The target was an AAA family ATPase from Streptomycetaceae.

Target sequence: MTTATPTAAQALVLNLAQPGDLVVMVGCAASGKSTLLRAVPLHRIVSLDTLRAIVSEPGDQAATADALLLQHQILGMRLRRGLTTYIDNVSCESHHRLQLIDLAHAHGRRVVAILTDAPLELCLARNSSRPDHQRVPEDVLRYQHRMARSARALLPHEGFDEIRHHRTGH

Starting minibinder sequence: MSNYERFLEVFKENLESFPEEFKEVLKEGGEEELIKQVEALFEHYGRKNGTEEPFEFLKKYLNK

Structure prediction before any mutation:
Amino acid sequence: MTTATPTAAQALVLNLAQPGDLVVMVGCAASGKSTLLRAVPLHRIVSLDTLRAIVSEPGDQAATADALLLQHQILGMRLRRGLTTYIDNVSCESHHRLQLIDLAHAHGRRVVAILTDAPLELCLARNSSRPDHQRVPEDVLRYQHRMARSARALLPHEGFDEIRHHRTGH
Amino acid sequence: MSNYERFLEVFKENLESFPEEFKEVLKEGGEEELIKQVEALFEHYGRKNGTEEPFEFLKKYLNK
Repeated sequence: MTTATPTAAQALVLNLAQPGDLVVMVGCAASGKSTLLRAVPLHRIVSLDTLRAIVSEPGDQAATADALLLQHQILGMRLRRGLTTYIDNVSCESHHRLQLIDLAHAHGRRVVAILTDAPLELCLARNSSRPDHQRVPEDVLRYQHRMARSARALLPHEGFDEIRHHRTGH
Repeated sequence: MSNYERFLEVFKENLESFPEEFKEVLKEGGEEELIKQVEALFEHYGRKNGTEEPFEFLKKYLNK
């Protein structure tokens, strides 16, 4: 339960979404997605990491396909009901984003992207300071950051109804 | 030559004209990943719109 006043950045995330929107977070590990989402009610957040833990064990990457299938089903249910949903994935691959856009639009809902943009070195430093079970391998984080950077140029052409860039770590 | 092969040819010939974000990815050796991302867009919207011209599709990503 969140009782604190949201920061300016968190308020922007909340105000960007209209009722029924699908909000897609885009950004590498440690780019600031979770900080922005702290003000969002937990039941509105659908996280790939959480679903992996539900279908297997926390951090079990072998469960990704099952977790994505479950995520897709959950999203269909929420979109049909017109519920606002935040997708807490890295979402750095275009084909996954395109599937989410298609799903939202098939239900007549808007889809909004929030790109969290932080310098690579800051993401690496934040990640190295994480507890072991939350730390992402450095080569994976470099890959995610590279793809999130290319996503900045790709998002305007993917069919999002609105795109917000959020720069962090200054 | 298939439309996909023409797409790849046009993509590789125009690397210098693409947005700075693409060039930064390429400096880090991410060409294969970047091609995969733009390919997903080409497959998704190129087929949907019936366009067969790779250059017309790629214009969205070229610097002026």

All structures and binding outcomes described here were predicted by computation, and none was measured.

The first variant combined Q37->R and L41->V in binder helix 3 and gave a large predicted loss against the starting design. Q37 had hydrogen-bonded to the backbone of target S94, while L41 had rested against target L98, H157 and E158. The variant could not be placed reliably on the target. Arginine may have been too long and valine too short for these sites, but their effects were not separated. The starting design remained the incumbent.

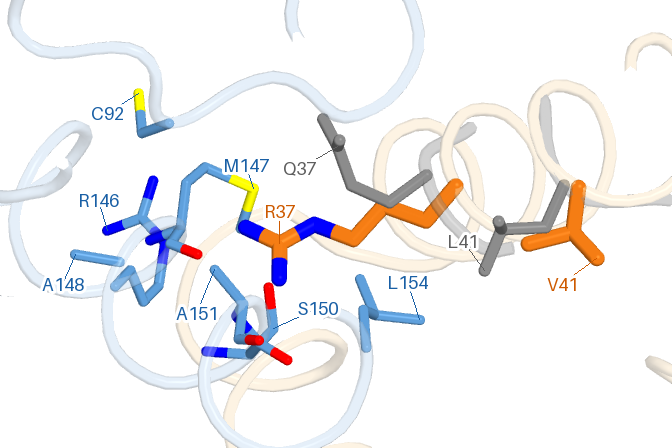
Q37->R and L41->V, overlaid on the starting pose near target M147, S150 and L154, with old side chains in gray, new ones in orange and target residues in blue. The close-ups each come from a single predicted structure, whose polar contacts are dashed; the description keeps to bonds found in a majority of the models.

With G46->R in helix 3, the binder was predicted to bind more tightly. Neither glycine nor arginine made a persistent contact with the target, and binder Q37 lost its packing against target L154, so the contacts did not explain the gain. Arginine favors helices more than glycine does and may have steadied helix 3. This variant became the incumbent.

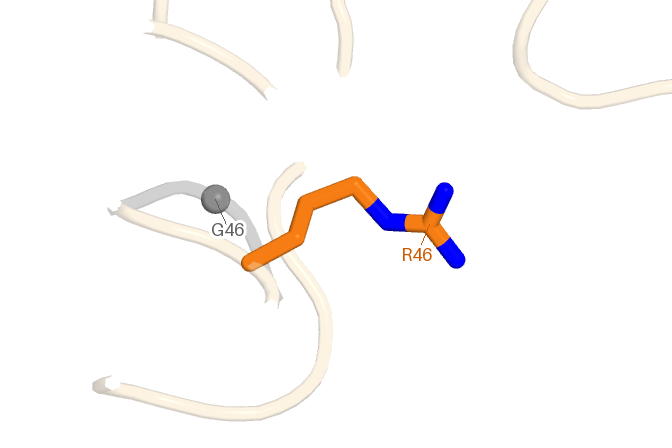
G46->R, with no target residue near enough to be drawn.

The replacement V25->D in helix 2 was expected to make a much weaker binder. Valine had lain against target R146 and S150, whereas the aspartate variant had no dependable binding mode. Despite the nearby arginine, a carboxylate probably suited this site poorly, since it is costly to shield from water and lacks valine's nonpolar surface. V25 was retained.

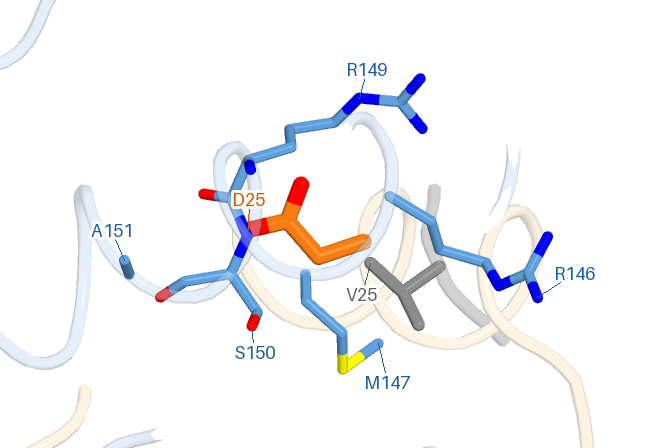
V25->D, overlaid on the incumbent's pose beside target R146, R149 and S150.

E21->L and E28->D in helix 2, together with Q37->M in helix 3, produced a large predicted loss. In the incumbent, E21 and E28 had formed salt bridges with target R152 and R149, respectively, and Q37 had bonded to the backbone of target S94. No convincing complex emerged. Leucine removed a charge, aspartate shortened another's reach, and methionine lacked glutamine's amide, so any of the three could have contributed.

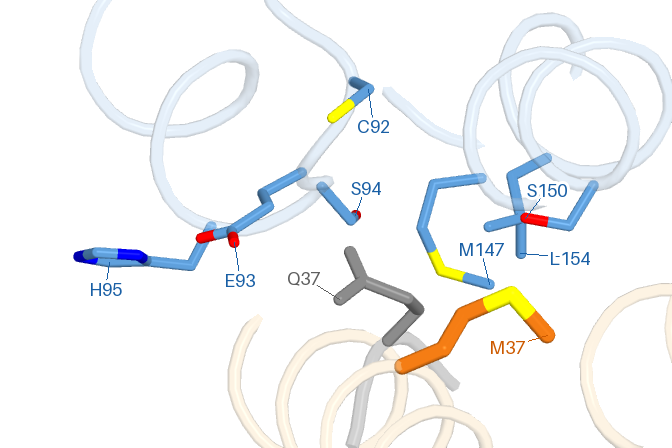
Q37->M, overlaid on the incumbent's pose among target E93, S94 and M147.

A variant carrying L34->Y, L41->S and R47->K, all in helix 3, was predicted to bind far more weakly. L34 had only grazed target S150 and R47 had no regular partner, but L41 had fitted against target L98, H157 and E158. The new contacts were too uncertain to interpret. Trading that leucine for a small polar serine was a plausible cause, as was crowding by the tyrosine.

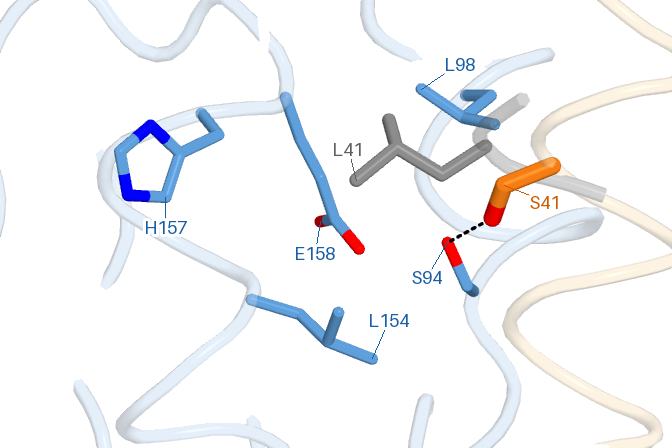
L41->S, shown with target L98, L154, H157 and E158.

Combining E24->Q in helix 2 with E33->D and R47->K in helix 3 brought a large predicted gain. Q24 still lay against target R149 but gave up the salbridge-forming charge of glutamate. D33, like E33, touched target Y143 and M147 and paired with target R146, while K47 stayed out of the interface. Elsewhere, binder Y61 gained a backbone hydrogen bond to target H157 and lost contact with target L154. The shorter aspartate may have held its salt bridge with less flexibility, although no single replacement could be credited. All three joined R46 in the new incumbent.

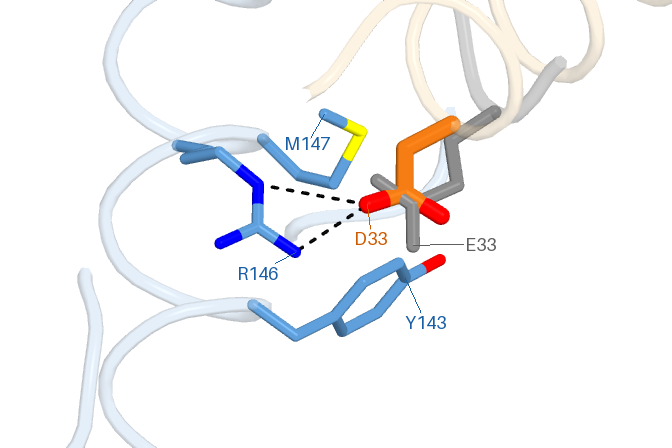
E33->D beside target Y143, R146 and M147.

The pair A40->V in helix 3 and Y61->W in helix 4 was expected to give a far weaker binder. Valine added target S94 to alanine's contact with target H95. Tryptophan lay against target L154 and H157, but the backbone hydrogen bond to the latter disappeared. Other contacts shifted too, with binder E21, F22 and Q37 parting from target R149, S150 and E93, respectively. The larger side chains thus reached more of the target, but perhaps at the cost of nudging the binder out of place.

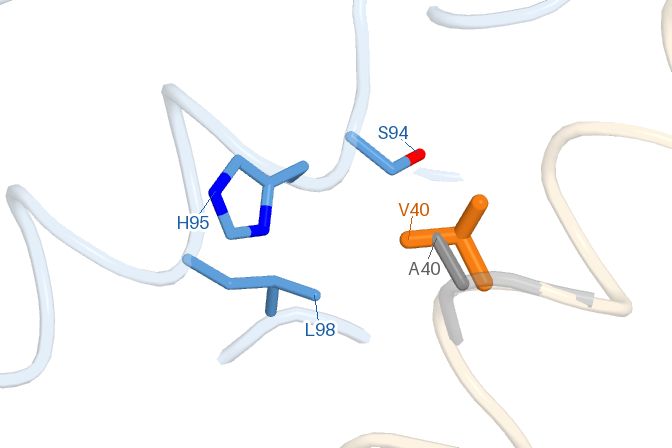
A40->V next to target S94, H95 and L98.

A large predicted loss followed G30->L and Q37->A in helix 3. G30 had made only glancing contact with target R146, whereas Q37 had touched target E93 and M147 and bonded to the backbone of target S94. The variant found no well-defined position. Alanine could not supply that side-chain hydrogen bond, and leucine may not have fitted where glycine had been.

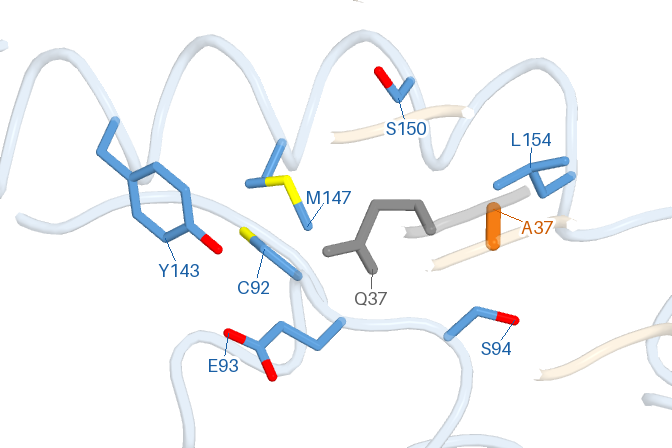
Q37->A, shown with target E93, S94 and M147.

With F22->L and E28->W in helix 2 and D33->Y in helix 3, binding was predicted to be much weaker. F22 had covered target S150, A153 and L154, but leucine only brushed the last two. W28 lay against target R146 and R149, with a backbone hydrogen bond to the former, and Y33 bonded to the backbone of target C92. However, the salt bridges from binder E28 to target R149 and from binder D33 to target R146 were gone. The new aromatic contacts apparently did not make up for the lost charge pairing and phenylalanine packing.

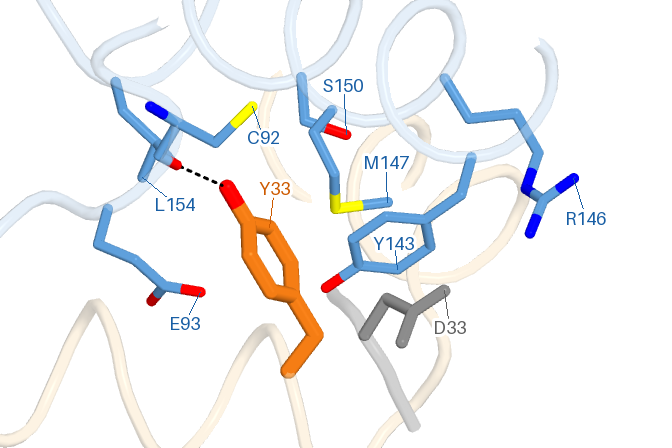
D33->Y among target C92, R146, M147 and S150.

F22->L in helix 2, paired with Y61->T in helix 4, resulted in a predicted loss. Leucine reached target S150 and A153 but no longer target L154, and binder P19 and E21 both lost contact with target A153. Threonine preserved the packing and backbone hydrogen bond with target H157. This pattern suggested that the missing phenylalanine ring mattered more, though neither replacement was tested alone.

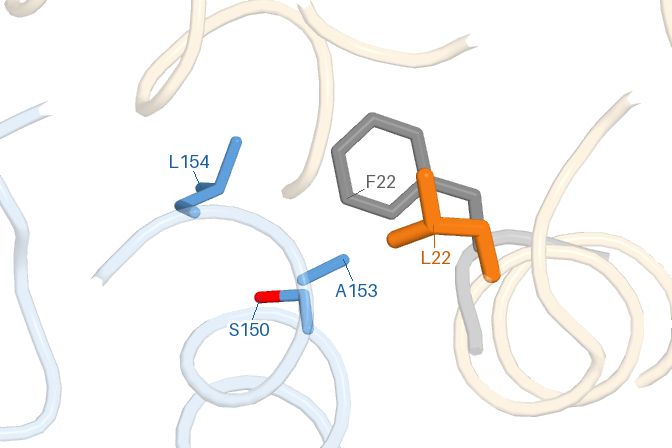
F22->L facing target S150, A153 and L154.

The variant with L34->A and Y45->H in helix 3 was expected to be a much weaker binder. L34 had lightly touched target M147 and S150, and Y45 had hydrogen-bonded to the backbone of target H157. No trustworthy arrangement of the two proteins was obtained. Histidine may have been too short for that bond, and alanine may have loosened the binder's own core.

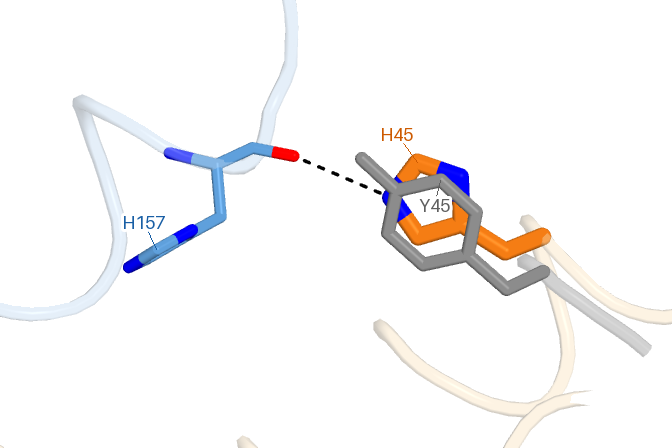
Y45->H near target H157.

Introducing Q24->E and V25->A into helix 2 led to a large predicted loss. Both original residues had contacted target R149, and V25 had also met target R146, but the variant's placement was unresolved. Since glutamate at position 24 had been compatible with a defined complex in earlier designs, reduced nonpolar packing at position 25 was the likelier cause, in line with V25->D.

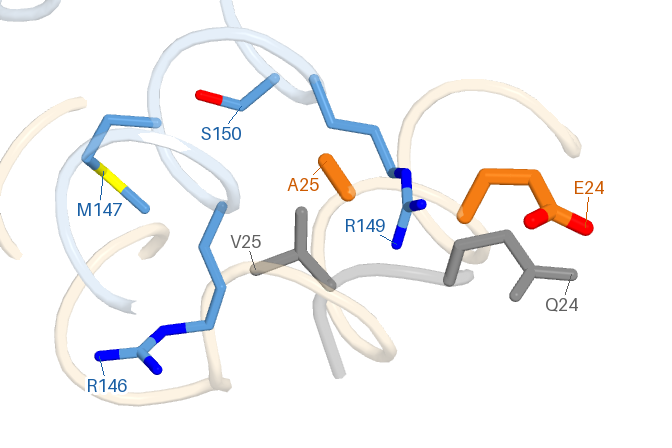
Q24->E and V25->A, overlaid on the incumbent's pose beside target R146, R149 and S150.

A binder bearing L34->V and A40->L in helix 3 and Y61->T in helix 4 was predicted to bind far more weakly. L34 had skimmed target M147 and S150, A40 had sat against target H95, and Y61 had engaged target H157. New contacts could not be assigned with confidence. Threonine had previously preserved the contacts at position 61, so crowding at position 40 or a poorer helix former at position 34 seemed more likely explanations.

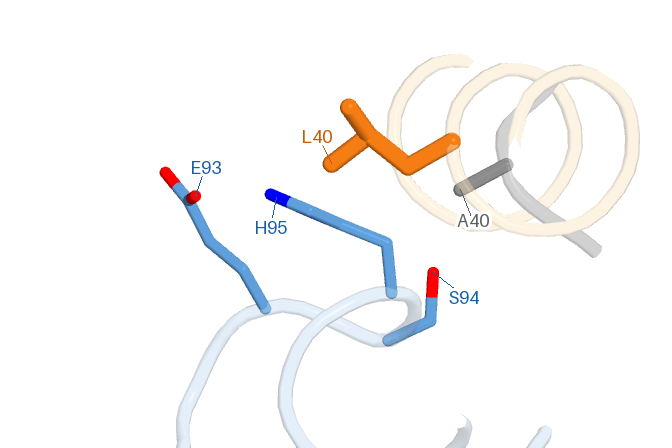
A40->L beside target E93, S94 and H95.

H44->R in helix 3 and Y61->Q in helix 4 together gave a large predicted loss. The original rings had rested against target L98 and H157, respectively, and the variant lacked a credible bound position. Flexible polar side chains may have covered these surfaces less well, but the contacts could not show which replacement was responsible.

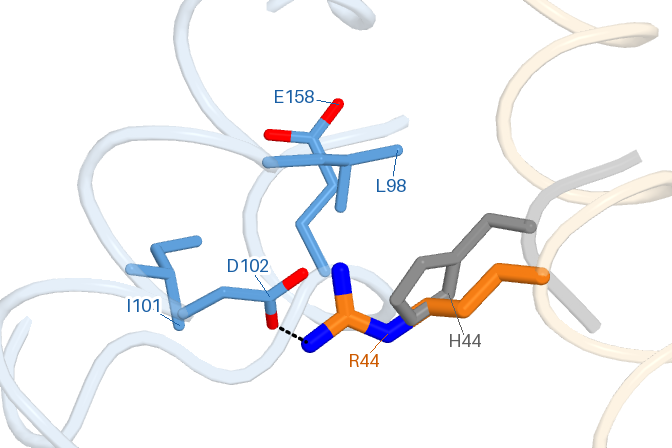
H44->R, shown with target L98, I101, D102 and E158.

Q24->E in helix 2, with D33->E and H44->N in helix 3, was expected to weaken binding greatly. Locally, little seemed lost: E24 regained its salt bridge with target R149, E33 kept the one with target R146, and N44 still touched target L98. Elsewhere, binder V25 parted from target R149, and binder Y45 lost its bond to the backbone of target H157. Two of the three replacements from the earlier large gain had been reversed, which supported a role for Q24 or D33, although H44->N confounded the comparison.

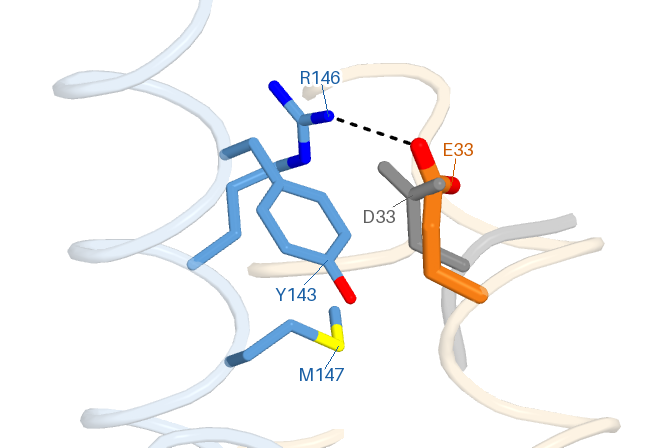
D33->E next to target Y143, R146 and M147.

The combination of Q37->F and A40->L in helix 3 with Y61->L in helix 4 was predicted to bind much more weakly. Q37 had bonded to the backbone of target S94, A40 had abutted target H95, and Y61 had met target H157. No reliable complex was modelled. Two bulky nonpolar groups may have crowded the start of the target helix at S94, and phenylalanine could not replace the amide's hydrogen bond.

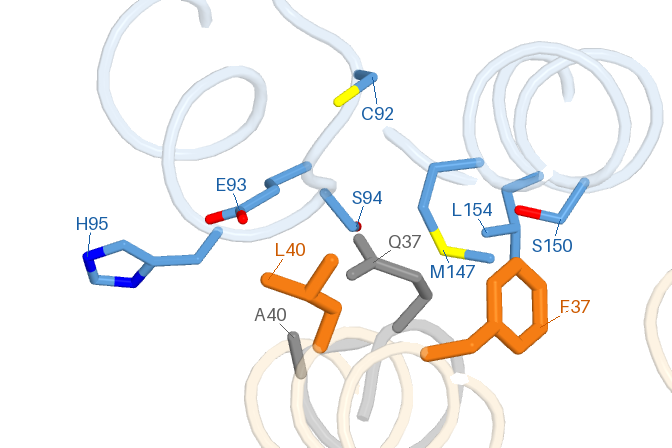
Q37->F and A40->L, overlaid on the incumbent's pose near target E93, S94, H95 and M147.

E39->W in helix 3 and Y61->V in helix 4 produced a large predicted gain. Position 39 had no lasting target contact before or after. Valine stayed against target H157, although the backbone hydrogen bonds linking that residue to binder positions 45 and 61 were lost. Meanwhile, binder F57 came into contact with target H157, and binder H44 gained packing and a hydrogen bond with target D102. The smaller valine may have let helices 3 and 4 settle differently, but an indirect effect of the tryptophan was also possible. Both replacements were kept.

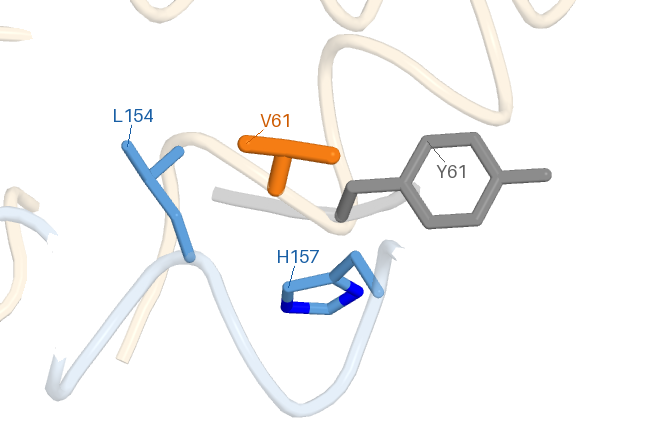
Y61->V beside target L154 and H157.

This variant was the best overall and was predicted to bind far more tightly than the starting design, with a confidently modelled interface. It carried E24->Q, E33->D, E39->W, G46->R, R47->K and Y61->V.

Final sequence: MSNYERFLEVFKENLESFPEEFKQVLKEGGEEDLIKQVWALFEHYRKKNGTEEPFEFLKKVLNK

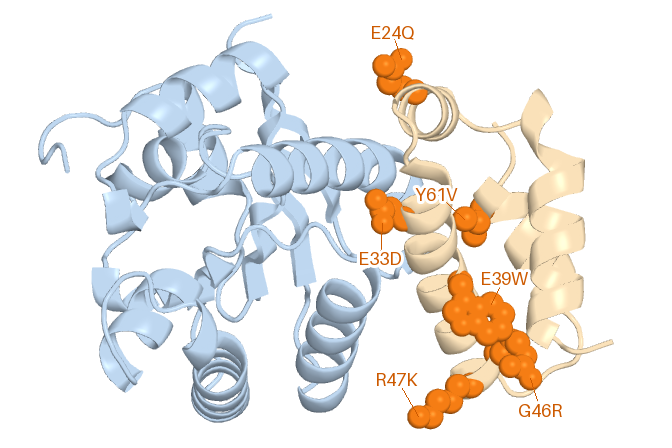
The whole final complex, with the target in pale blue, the binder in pale orange and side chains that differ from the start as orange spheres.

Along binder helix 2, the predictions favored nonpolar packing flanked by polar residues. The aromatic F22 covered target S150, A153 and L154, and the compact V25 lay against target R146, R149 and S150. The acidic binder residues E28 and D33 paired with target R149 and R146, respectively, while a neutral glutamine sufficed at position 24.

Along helices 3 and 4, they favored an amide at position 37 for the backbone of target S94, a small alanine at 40 against target H95, and leucine at 41 against target L98, H157 and E158. Binder H44 and K48 met target D102 through a hydrogen bond and a salt bridge, and binder F57 and V61 supplied nonpolar contact with target H157. Away from the interface, arginine was preferred to glycine at position 46.

The predictions argued against aspartate at binder position 25. They also disfavored variants that replaced Q37 or H44, enlarged A40, shrank F22, V25 or L41, altered L34, or exchanged the acids at 28 and 33 for aromatics, although these lessons all came from replacements made in combination.